# Nanobody substitutions against an archaeal iron-molybdenum cofactor biosynthesis protein

This site posed a problem of mixed chemistry: acidic and basic side chains lay among hydrophobic ones, so a binder had to cover the nonpolar patches while accommodating both kinds of charge. The target was an archaeal dinitrogenase iron-molybdenum cofactor biosynthesis domain-containing protein, possibly a single domain of it, and the binder was a 113-residue nanobody. All structures and binding effects here were model predictions, and experiments might show otherwise.

Target sequence: MKILISLEDNNNLDSKLSNHFGTCNFFAIYDTVLKELKIIKNYLDHNSSKSPVDQILENNIDTVFSKGMGKKAIDLFVEKNIILKTGDYNFLKEVIENIADLKDLNTPCKH

Starting nanobody: DVQLQASGGGSVQAGGSLRLSCVASQNLLSFLTLGWYRQVPGSQRERVALILLSSIEYAGSVEGRFTISRDNAKNSIYLQMNNLKPEDSAVYYCRASTTEAYWGQGTQVTVSS

Modelled complex:
């Protein structure tokens, strides 16, 4: 599994989760096969002809975790067969700890 | 099929020590996380100690008193519990995870004043 996790800041395992996928400042990419974690600045080019979703999918992501996500992003990820997960956590380490027990993200956030 | 077997619980007076053991049916290096959790009846299981990537995390209430460790050759995870307090009384569960979670059957720790 290669999971992308929306973050507010970059503090390694103590990084705070972002409440919204569309406005997050950083992404964690966790590869469960290689057991590798990297944190990258949100590089999404809002002036690009590619959607933010398509730009992220170029990294071979199969799963996305976010505390909240807009309907447009949800619909695009579902169309691309990306698994969407959520959970009531505050920090990156909690998502990794509970990776087996994450909830399905089915309801768009209100923003 | 992953199986975890916990042992080492028992009764001890406050200030005493216990060492919990958990044997996995497969190589510990195949797991993403390894940890110990505890539960008092009527409460949710709480994290006690966690090995995650290259980091070790402890609950604040046990930090400095408890030590998690592992022996990859024996497929075993340990929890050394020192300076035990009555509030440490609980059923202790080992846990190992991949993209799925596996739990030991639990071992009772009872600390008397």
């Amino acid at each position: 599994m290669k999971i992308l996790i929306s973050l507010e800041d970059n503090n390694n395992l103590d990084s705070k989760l972002s409440n919204h996928f569309g406005t997050c400042n950083f992404f964690a990419i966790y590869d469960t096969v290689l057991k590798e974690l990297k944190i990258i600045k949100n590089y999404l080019d809002h002036n690009s002809s590619k959607s933010p979703v398509d730009q992220i999918l170029e990294n071979n992501i199969d799963t996305v975790f976010s505390k909240g996500m807009g309907k447009k992003a949800i619909d695009l990820f579902v169309e691309k067969n990306i698994i969407l997960k959520t959970g009531d956590y505050n920090f990156l380490k909690e998502v990794i700890e509970n990776i087996a027990d994450l909830k399905d993200l089915n309801t768009p956030c209100k923003h | 099929d992953v199986q975890l077997q916990a042992s080492g619980g028992g009764s001890v007076q406050a200030g005493g020590s216990l060492r919990l053991s958990c044997v996995a049916s497969q190589n510990l290096l195949s797991f993403l996380t390894l940890g110990w959790y505890r539960q008092v009846p009527g409460s949710q299981r709480e994290r006690v100690a966690l090995i995650l990537l290259s980091s070790i995390e402890y609950a604040g209430s046990v930090e400095g008193r408890f030590t998690i460790s592992r022996d990859n050759a024996k497929n075993s995870i340990y929890l050394q519990m020192n300076n035990l307090k009555p509030e440490d009384s609980a059923v202790y569960y080992c846990r190992a995870s991949t993209t799925e979670a596996y739990w030991g059957q639990g071992t009772q720790v009872t600390v008397s004043s």

Residues were numbered sequentially along each chain, without an antibody numbering scheme. At each step, a script made substitutions in the best nanobody so far, called the template, and the variant was compared with it.

## Step 1: L32F and E57A

In the starting design, CDR1 residue Leu32 rested against target Thr32 and Lys35. Glu57 in CDR2 formed a salt bridge with target Lys93, close to the like charge of target Asp14. With L32F and E57A, computed binding went down sharply. The variant could not be placed reliably, but a bulkier ring and a missing salt bridge were both plausible causes.

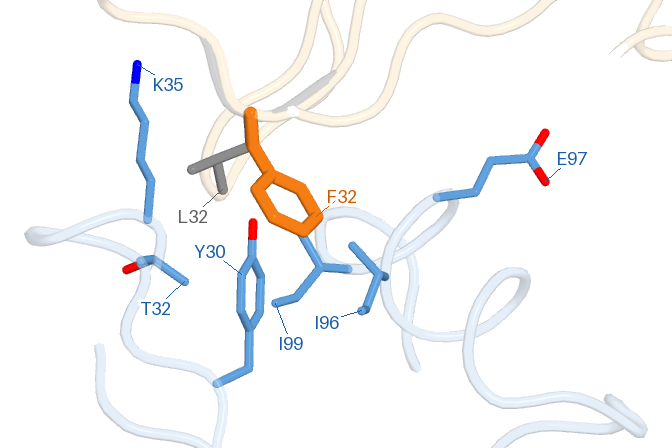
L32F overlaid on the template's pose near target Thr32 and Lys35, with the old side chain gray, the new one orange and target residues blue. Each close-up shows one of several predicted models, with close polar atoms joined by dashes; some don't hold up in repeat predictions, and the text doesn't count them.

## Step 2: L32Y and L52A

L32Y replaced the leucine beside target Thr32 and Lys35, while L52A shortened a CDR2 leucine nestled among target Leu13, Lys93, Ile96 and Glu97. The variant was a much poorer predicted binder. Its position was uncertain, though alanine would probably have left much of that patch uncovered.

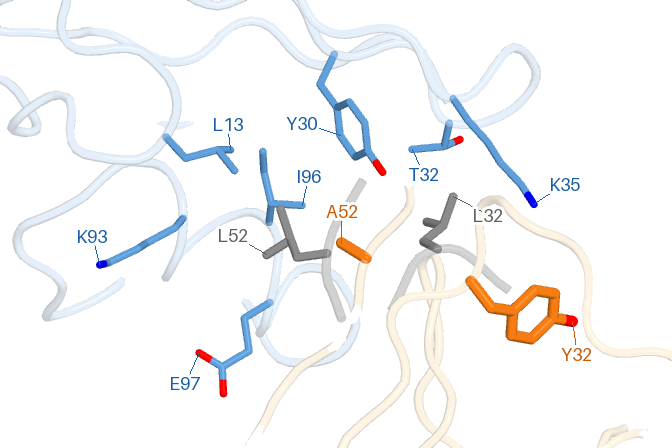
L32Y and L52A overlaid on the template's pose, with target Leu13, Thr32, Lys35 and Ile96.

## Step 3: L32I and T99I

Leu32 lay against target Thr32 and Lys35, and CDR3 residue Thr99 against target Met1. The predicted effect of L32I with T99I was strongly negative. No dependable binding mode emerged, leaving it unexplained why such modest changes cost so much.

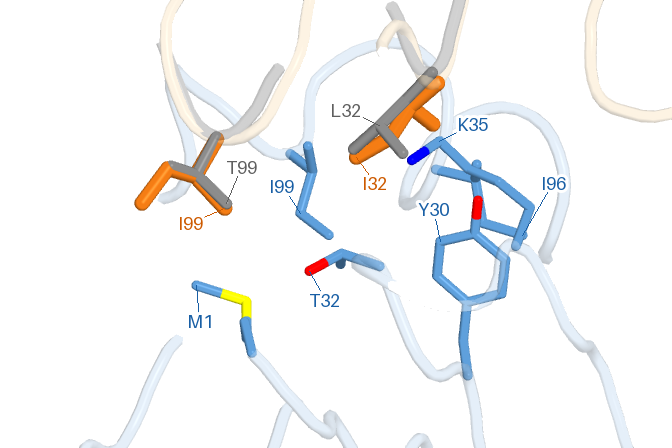
L32I and T99I with target Met1, Thr32 and Lys35.

## Step 4: T33I and T99I

T33I changed a CDR1 threonine that grazed target Ile96 and Glu97, and T99I again changed the neighbor of target Met1. The variant scored below the template in predicted binding. Its contacts could not be assigned with confidence. Both sites had traded a hydroxyl for extra hydrocarbon, and either might have tolerated that poorly.

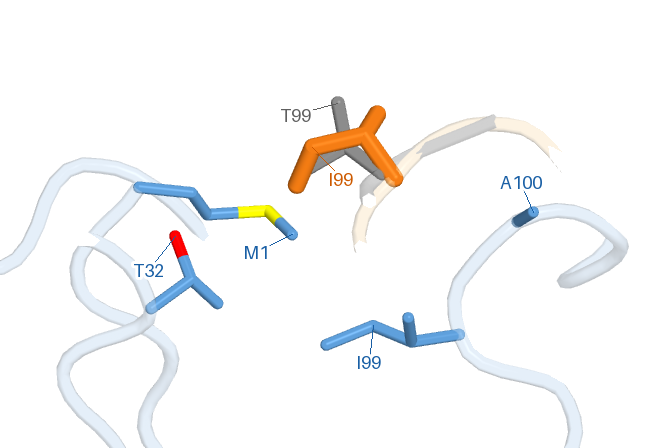
T99I overlaid on the template's pose near target Met1 and Thr32.

## Step 5: F31H and E57I

Phe31 in CDR1 made a backbone hydrogen bond with target Lys35, and Glu57 paired with target Lys93. Together, F31H and E57I were predicted to destabilize the complex greatly. The resulting geometry was unreliable. Histidine could in principle have kept a backbone bond, whereas isoleucine could not have supplied the salt bridge.

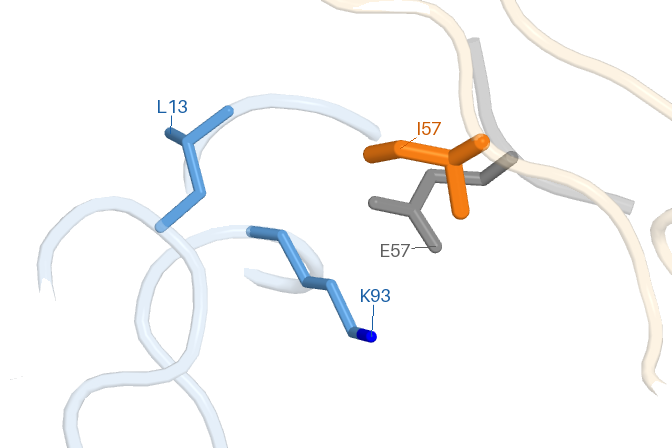
E57I with target Leu13 and Lys93.

## Step 6: L32Y and L52S

L32Y returned beside target Thr32 and Lys35, now with L52S at the leucine that covered target Leu13 and Ile96. Computed binding went far down, and no convincing arrangement was found. Small, polar serine seemed ill suited to that hydrophobic patch, although the tyrosine shared with step 2 might have explained both results.

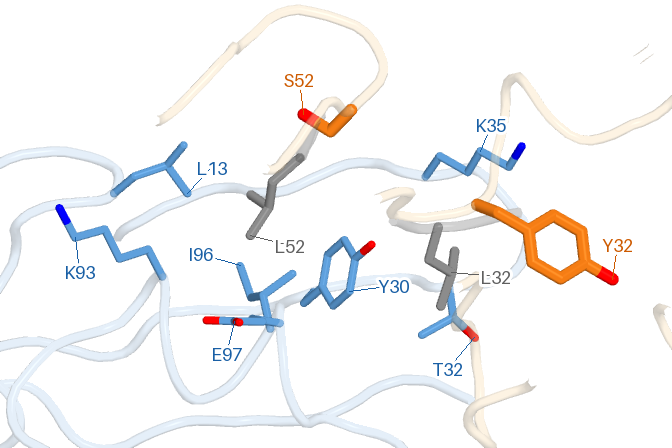
L52S and L32Y overlaid on the template's pose, with target Leu13, Thr32, Lys35 and Ile96.

## Step 7: L32I and T99W

L32I altered the branching next to target Thr32 and Lys35, and T99W put a large ring where threonine had met target Met1. This pair made a far poorer predicted binder, with no trustworthy placement. Tryptophan may have been too large, but the accompanying isoleucine prevented a clean test.

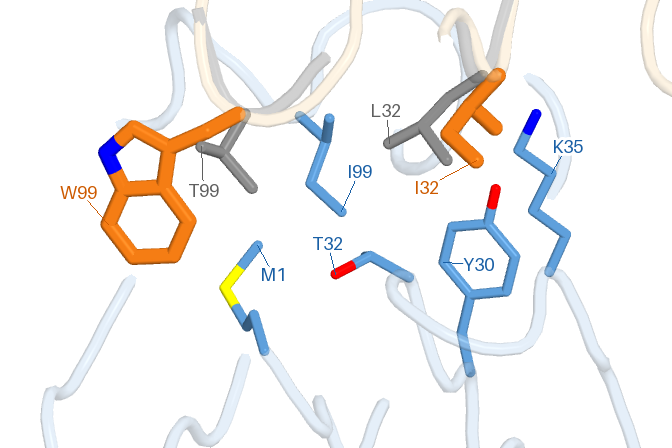
L32I and T99W overlaid on the template's pose, with target Met1, Thr32 and Lys35.

## Step 8: L32E and L52F

L32E introduced an acid where leucine had touched target Thr32 and Lys35. L52F enlarged the residue lying among target Leu13, Lys93, Ile96 and Glu97. The predicted effect was heavily negative. The model was too uncertain to show any pairing with the lysine. Since phenylalanine kept position 52 hydrophobic, shape may also have mattered there.

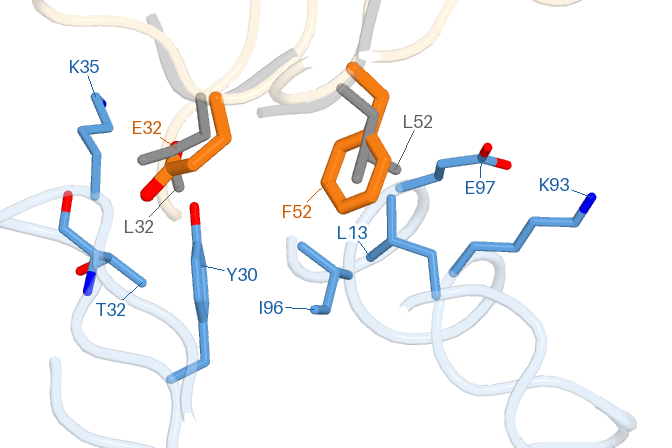
L52F and L32E with target Leu13, Thr32, Lys35 and Ile96.

## Step 9: S55R and S97A

Ser55 in CDR2 only brushed target Leu13, and Ser97 in CDR3 only brushed target Glu97. With S55R and S97A, computed binding went up, and the variant became the template.

Arg55 lay along target Leu13 and formed a salt bridge with target Asp14, despite approaching the positive charge of target Lys93. Ala97 held no consistent contact. Arginine's hydrocarbon stem and charged tip matched the adjoining leucine and aspartate, making it the likelier contributor, though it was not tested alone.

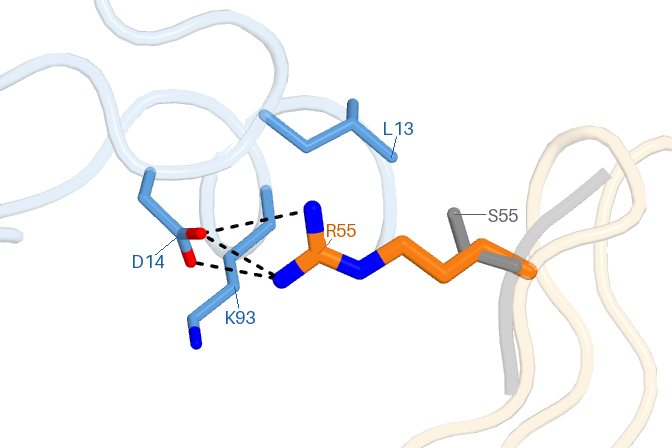
S55R with target Leu13, Asp14 and Lys93.

## Step 10: L32A and S54G

Leu32 still rested on target Thr32 and Lys35, while Ser54 in CDR2 had no lasting contact with the target. The combination of L32A and S54G was predicted to stabilize the complex and was carried forward.

Ala32 only skimmed target Tyr30 and Lys35, and Gly54 remained out of steady contact. Phe31 lost its backbone bond with target Lys35, and Leu53 lost its contact with target Leu37. These losses did not explain the gain, although smaller residues may have let the loops settle with less strain.

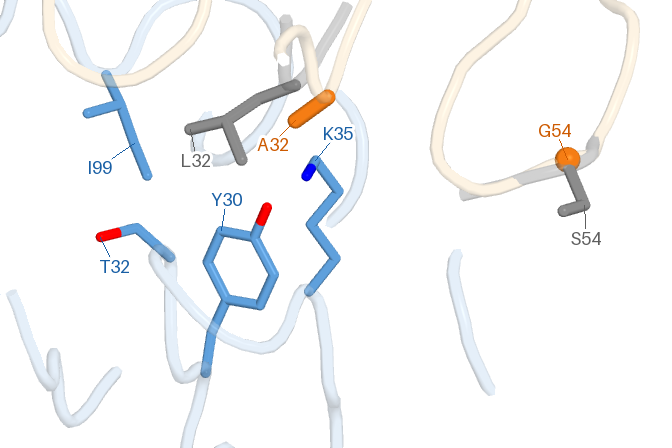
L32A and S54G with target Tyr30, Thr32 and Lys35.

## Step 11: A32L and R55D

A32L restored leucine where alanine had lightly touched target Tyr30 and Lys35. R55D reversed the charge of the residue that lay on target Leu13 and paired with target Asp14. In predicted binding, the variant scored far below the template, and its orientation was unresolved. Leucine had been tolerated earlier, so repulsion between Asp55 and target Asp14 was the stronger suspect.

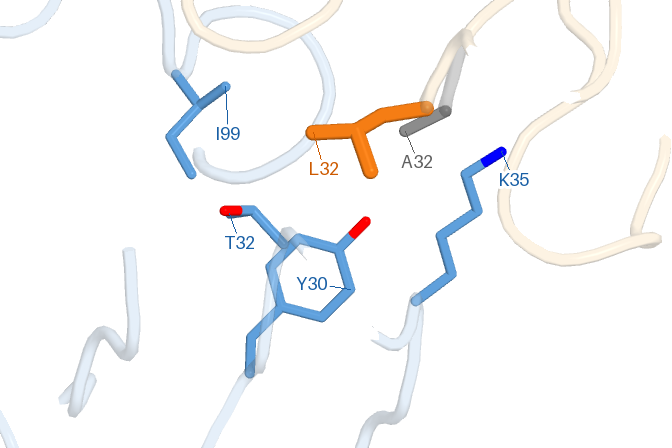
A32L with target Tyr30, Thr32 and Lys35.

## Step 12: F31R and E57Q

By now Phe31 only grazed target Lys35, while Glu57 both leaned on target Lys93 and paired with it, still near target Asp14. F31R with E57Q gave a much poorer predicted binder, whose interface could not be defined. Arginine might have repelled target Lys35, and glutamine kept glutamate's shape without its charge.

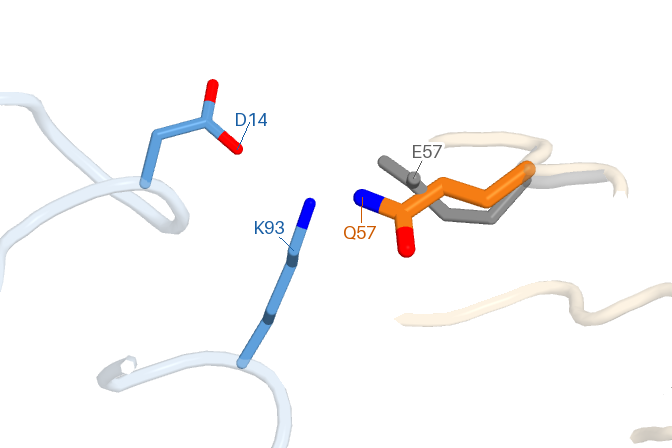
E57Q overlaid on the template's pose near target Asp14 and Lys93.

## Step 13: T98Y and A101L

In CDR3, Thr98 made a glancing contact with target Ile99, as did Ala101 with target Ala100. T98Y and A101L enlarged both residues, and computed binding went down steeply. No reliable complex was obtained, so crowding at this edge of the site remained only a possible explanation.

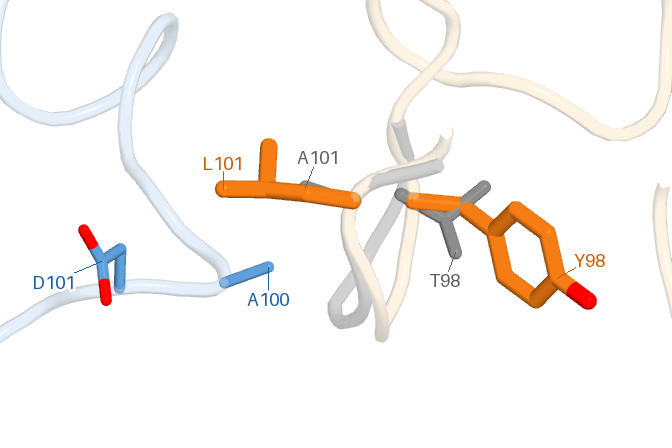
T98Y and A101L with target Ala100 and Asp101.

## Step 14: F31E and E57W

F31E placed an acid at the light contact with target Lys35, and E57W replaced the salt-bridge partner of target Lys93. The pair was predicted to destabilize the complex severely, and its contacts were indeterminate. Every replacement of Glu57 had removed the charge and accompanied a large loss, suggesting that the bridge mattered, though each came with a CDR1 substitution.

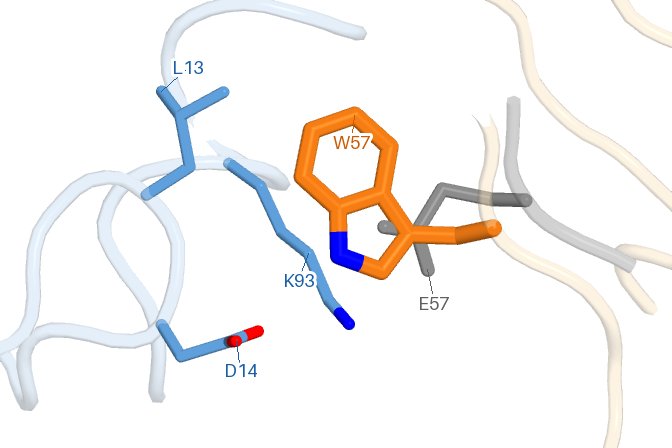
E57W with target Leu13, Asp14 and Lys93.

## Step 15: S30D and T33A

In CDR1, Ser30 made slight contact with target Lys35, and Thr33 with target Ile96 and Glu97. The predicted effect of S30D with T33A was positive, and both entered the template.

Asp30 gained a backbone hydrogen bond with target Lys35, while Ala33 just reached target Glu97. No new salt bridge appeared. The acid may have suited the lysine's surroundings, or alanine may have let the loop sit closer, but their shares could not be separated.

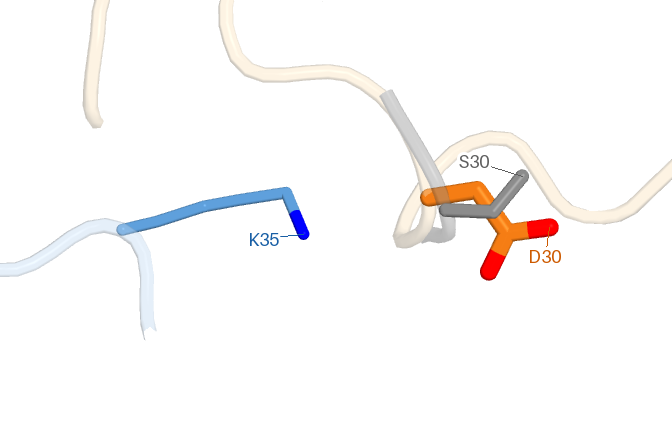
S30D with target Lys35.

## Step 16: F31M and A33K

Phe31 sat at the fringe of target Lys35, and Ala33 at the fringe of target Glu97. With F31M and A33K, the variant scored far below the template in predicted binding. Its placement was too doubtful to establish a salt bridge from Lys33. Taken with the isoleucine and alanine variants, this hinted at limited room at position 33, though losing the Phe31 ring might also have mattered.

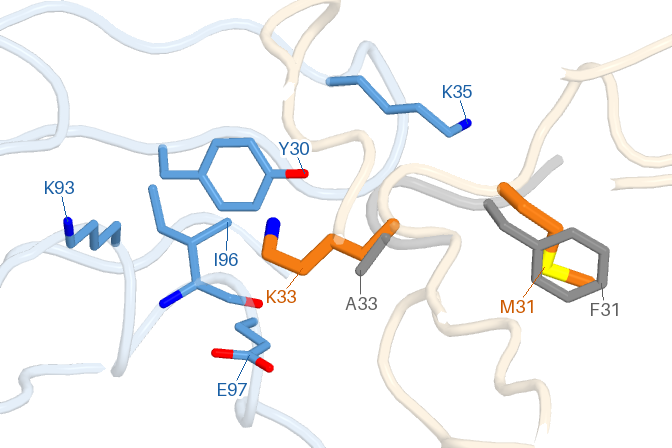
A33K and F31M overlaid on the template's pose, with target Lys35, Ile96 and Glu97.

## Step 17: L50I and A97M

Leu50 in CDR2 lay against target Glu97, which Ala97 now touched lightly. After L50I and A97M, computed binding went down substantially.

Ile50 kept its contact, and Met97 pressed against target Glu97 and Ile99. However, three other interactions disappeared: the Asp30 backbone bond with target Lys35, the Arg95 salt bridge with target Asp101, and the Thr99 contact with target Met1. The longer methionine may have propped the surfaces apart, although an effect of isoleucine could not be excluded.

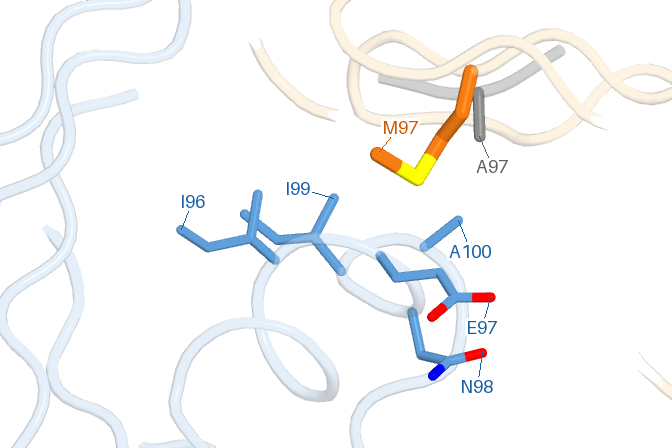
A97M with target Ile96, Glu97 and Ile99.

## The resulting nanobody

The best design was the template from step 15, carrying S30D, L32A, T33A, S54G, S55R and S97A. It was a far better predicted binder than the starting nanobody, and its interface was modelled with confidence.

Final sequence: DVQLQASGGGSVQAGGSLRLSCVASQNLLDFAALGWYRQVPGSQRERVALILLGRIEYAGSVEGRFTISRDNAKNSIYLQMNNLKPEDSAVYYCRAATTEAYWGQGTQVTVSS

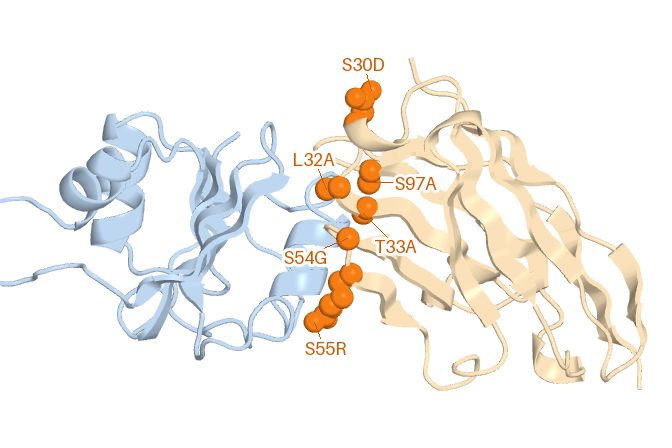
The whole final complex, with the target pale blue, the nanobody pale orange and side chains that differ from the start as orange spheres.

## What the predictions favored at this site

The favored interface surrounded target Glu97 with a hydrogen bond from framework Tyr37, a salt bridge from framework Arg47, and nonpolar contact from Leu50 and Leu52. Arg95 bonded to the same glutamate's backbone and paired with target Asp101. Tyr37, Arg47 and Arg95 were never varied, so their importance was inferred from contacts alone.

In CDR2, the predictions favored leucine at 52 over target Leu13 and Ile96, with Leu53 against target Tyr30 and Ile96. Beside them, they favored complementary charges: arginine at 55 for target Asp14 and glutamate at 57 for target Lys93. In CDR1, Leu29 and Asp30 held target Lys35 through backbone hydrogen bonds, while Thr99 in CDR3 covered target Met1 and Thr32.

Small residues were preferred at nanobody positions 32, 33, 54 and 97. The changes to avoid were added bulk at 32, 33 or 97 to 99 and at 101, an acid at 55, loss of the acid at 57, and replacement of Phe31 or Leu52. Because every substitution was made in a pair, these were tendencies in predicted binding rather than isolated effects.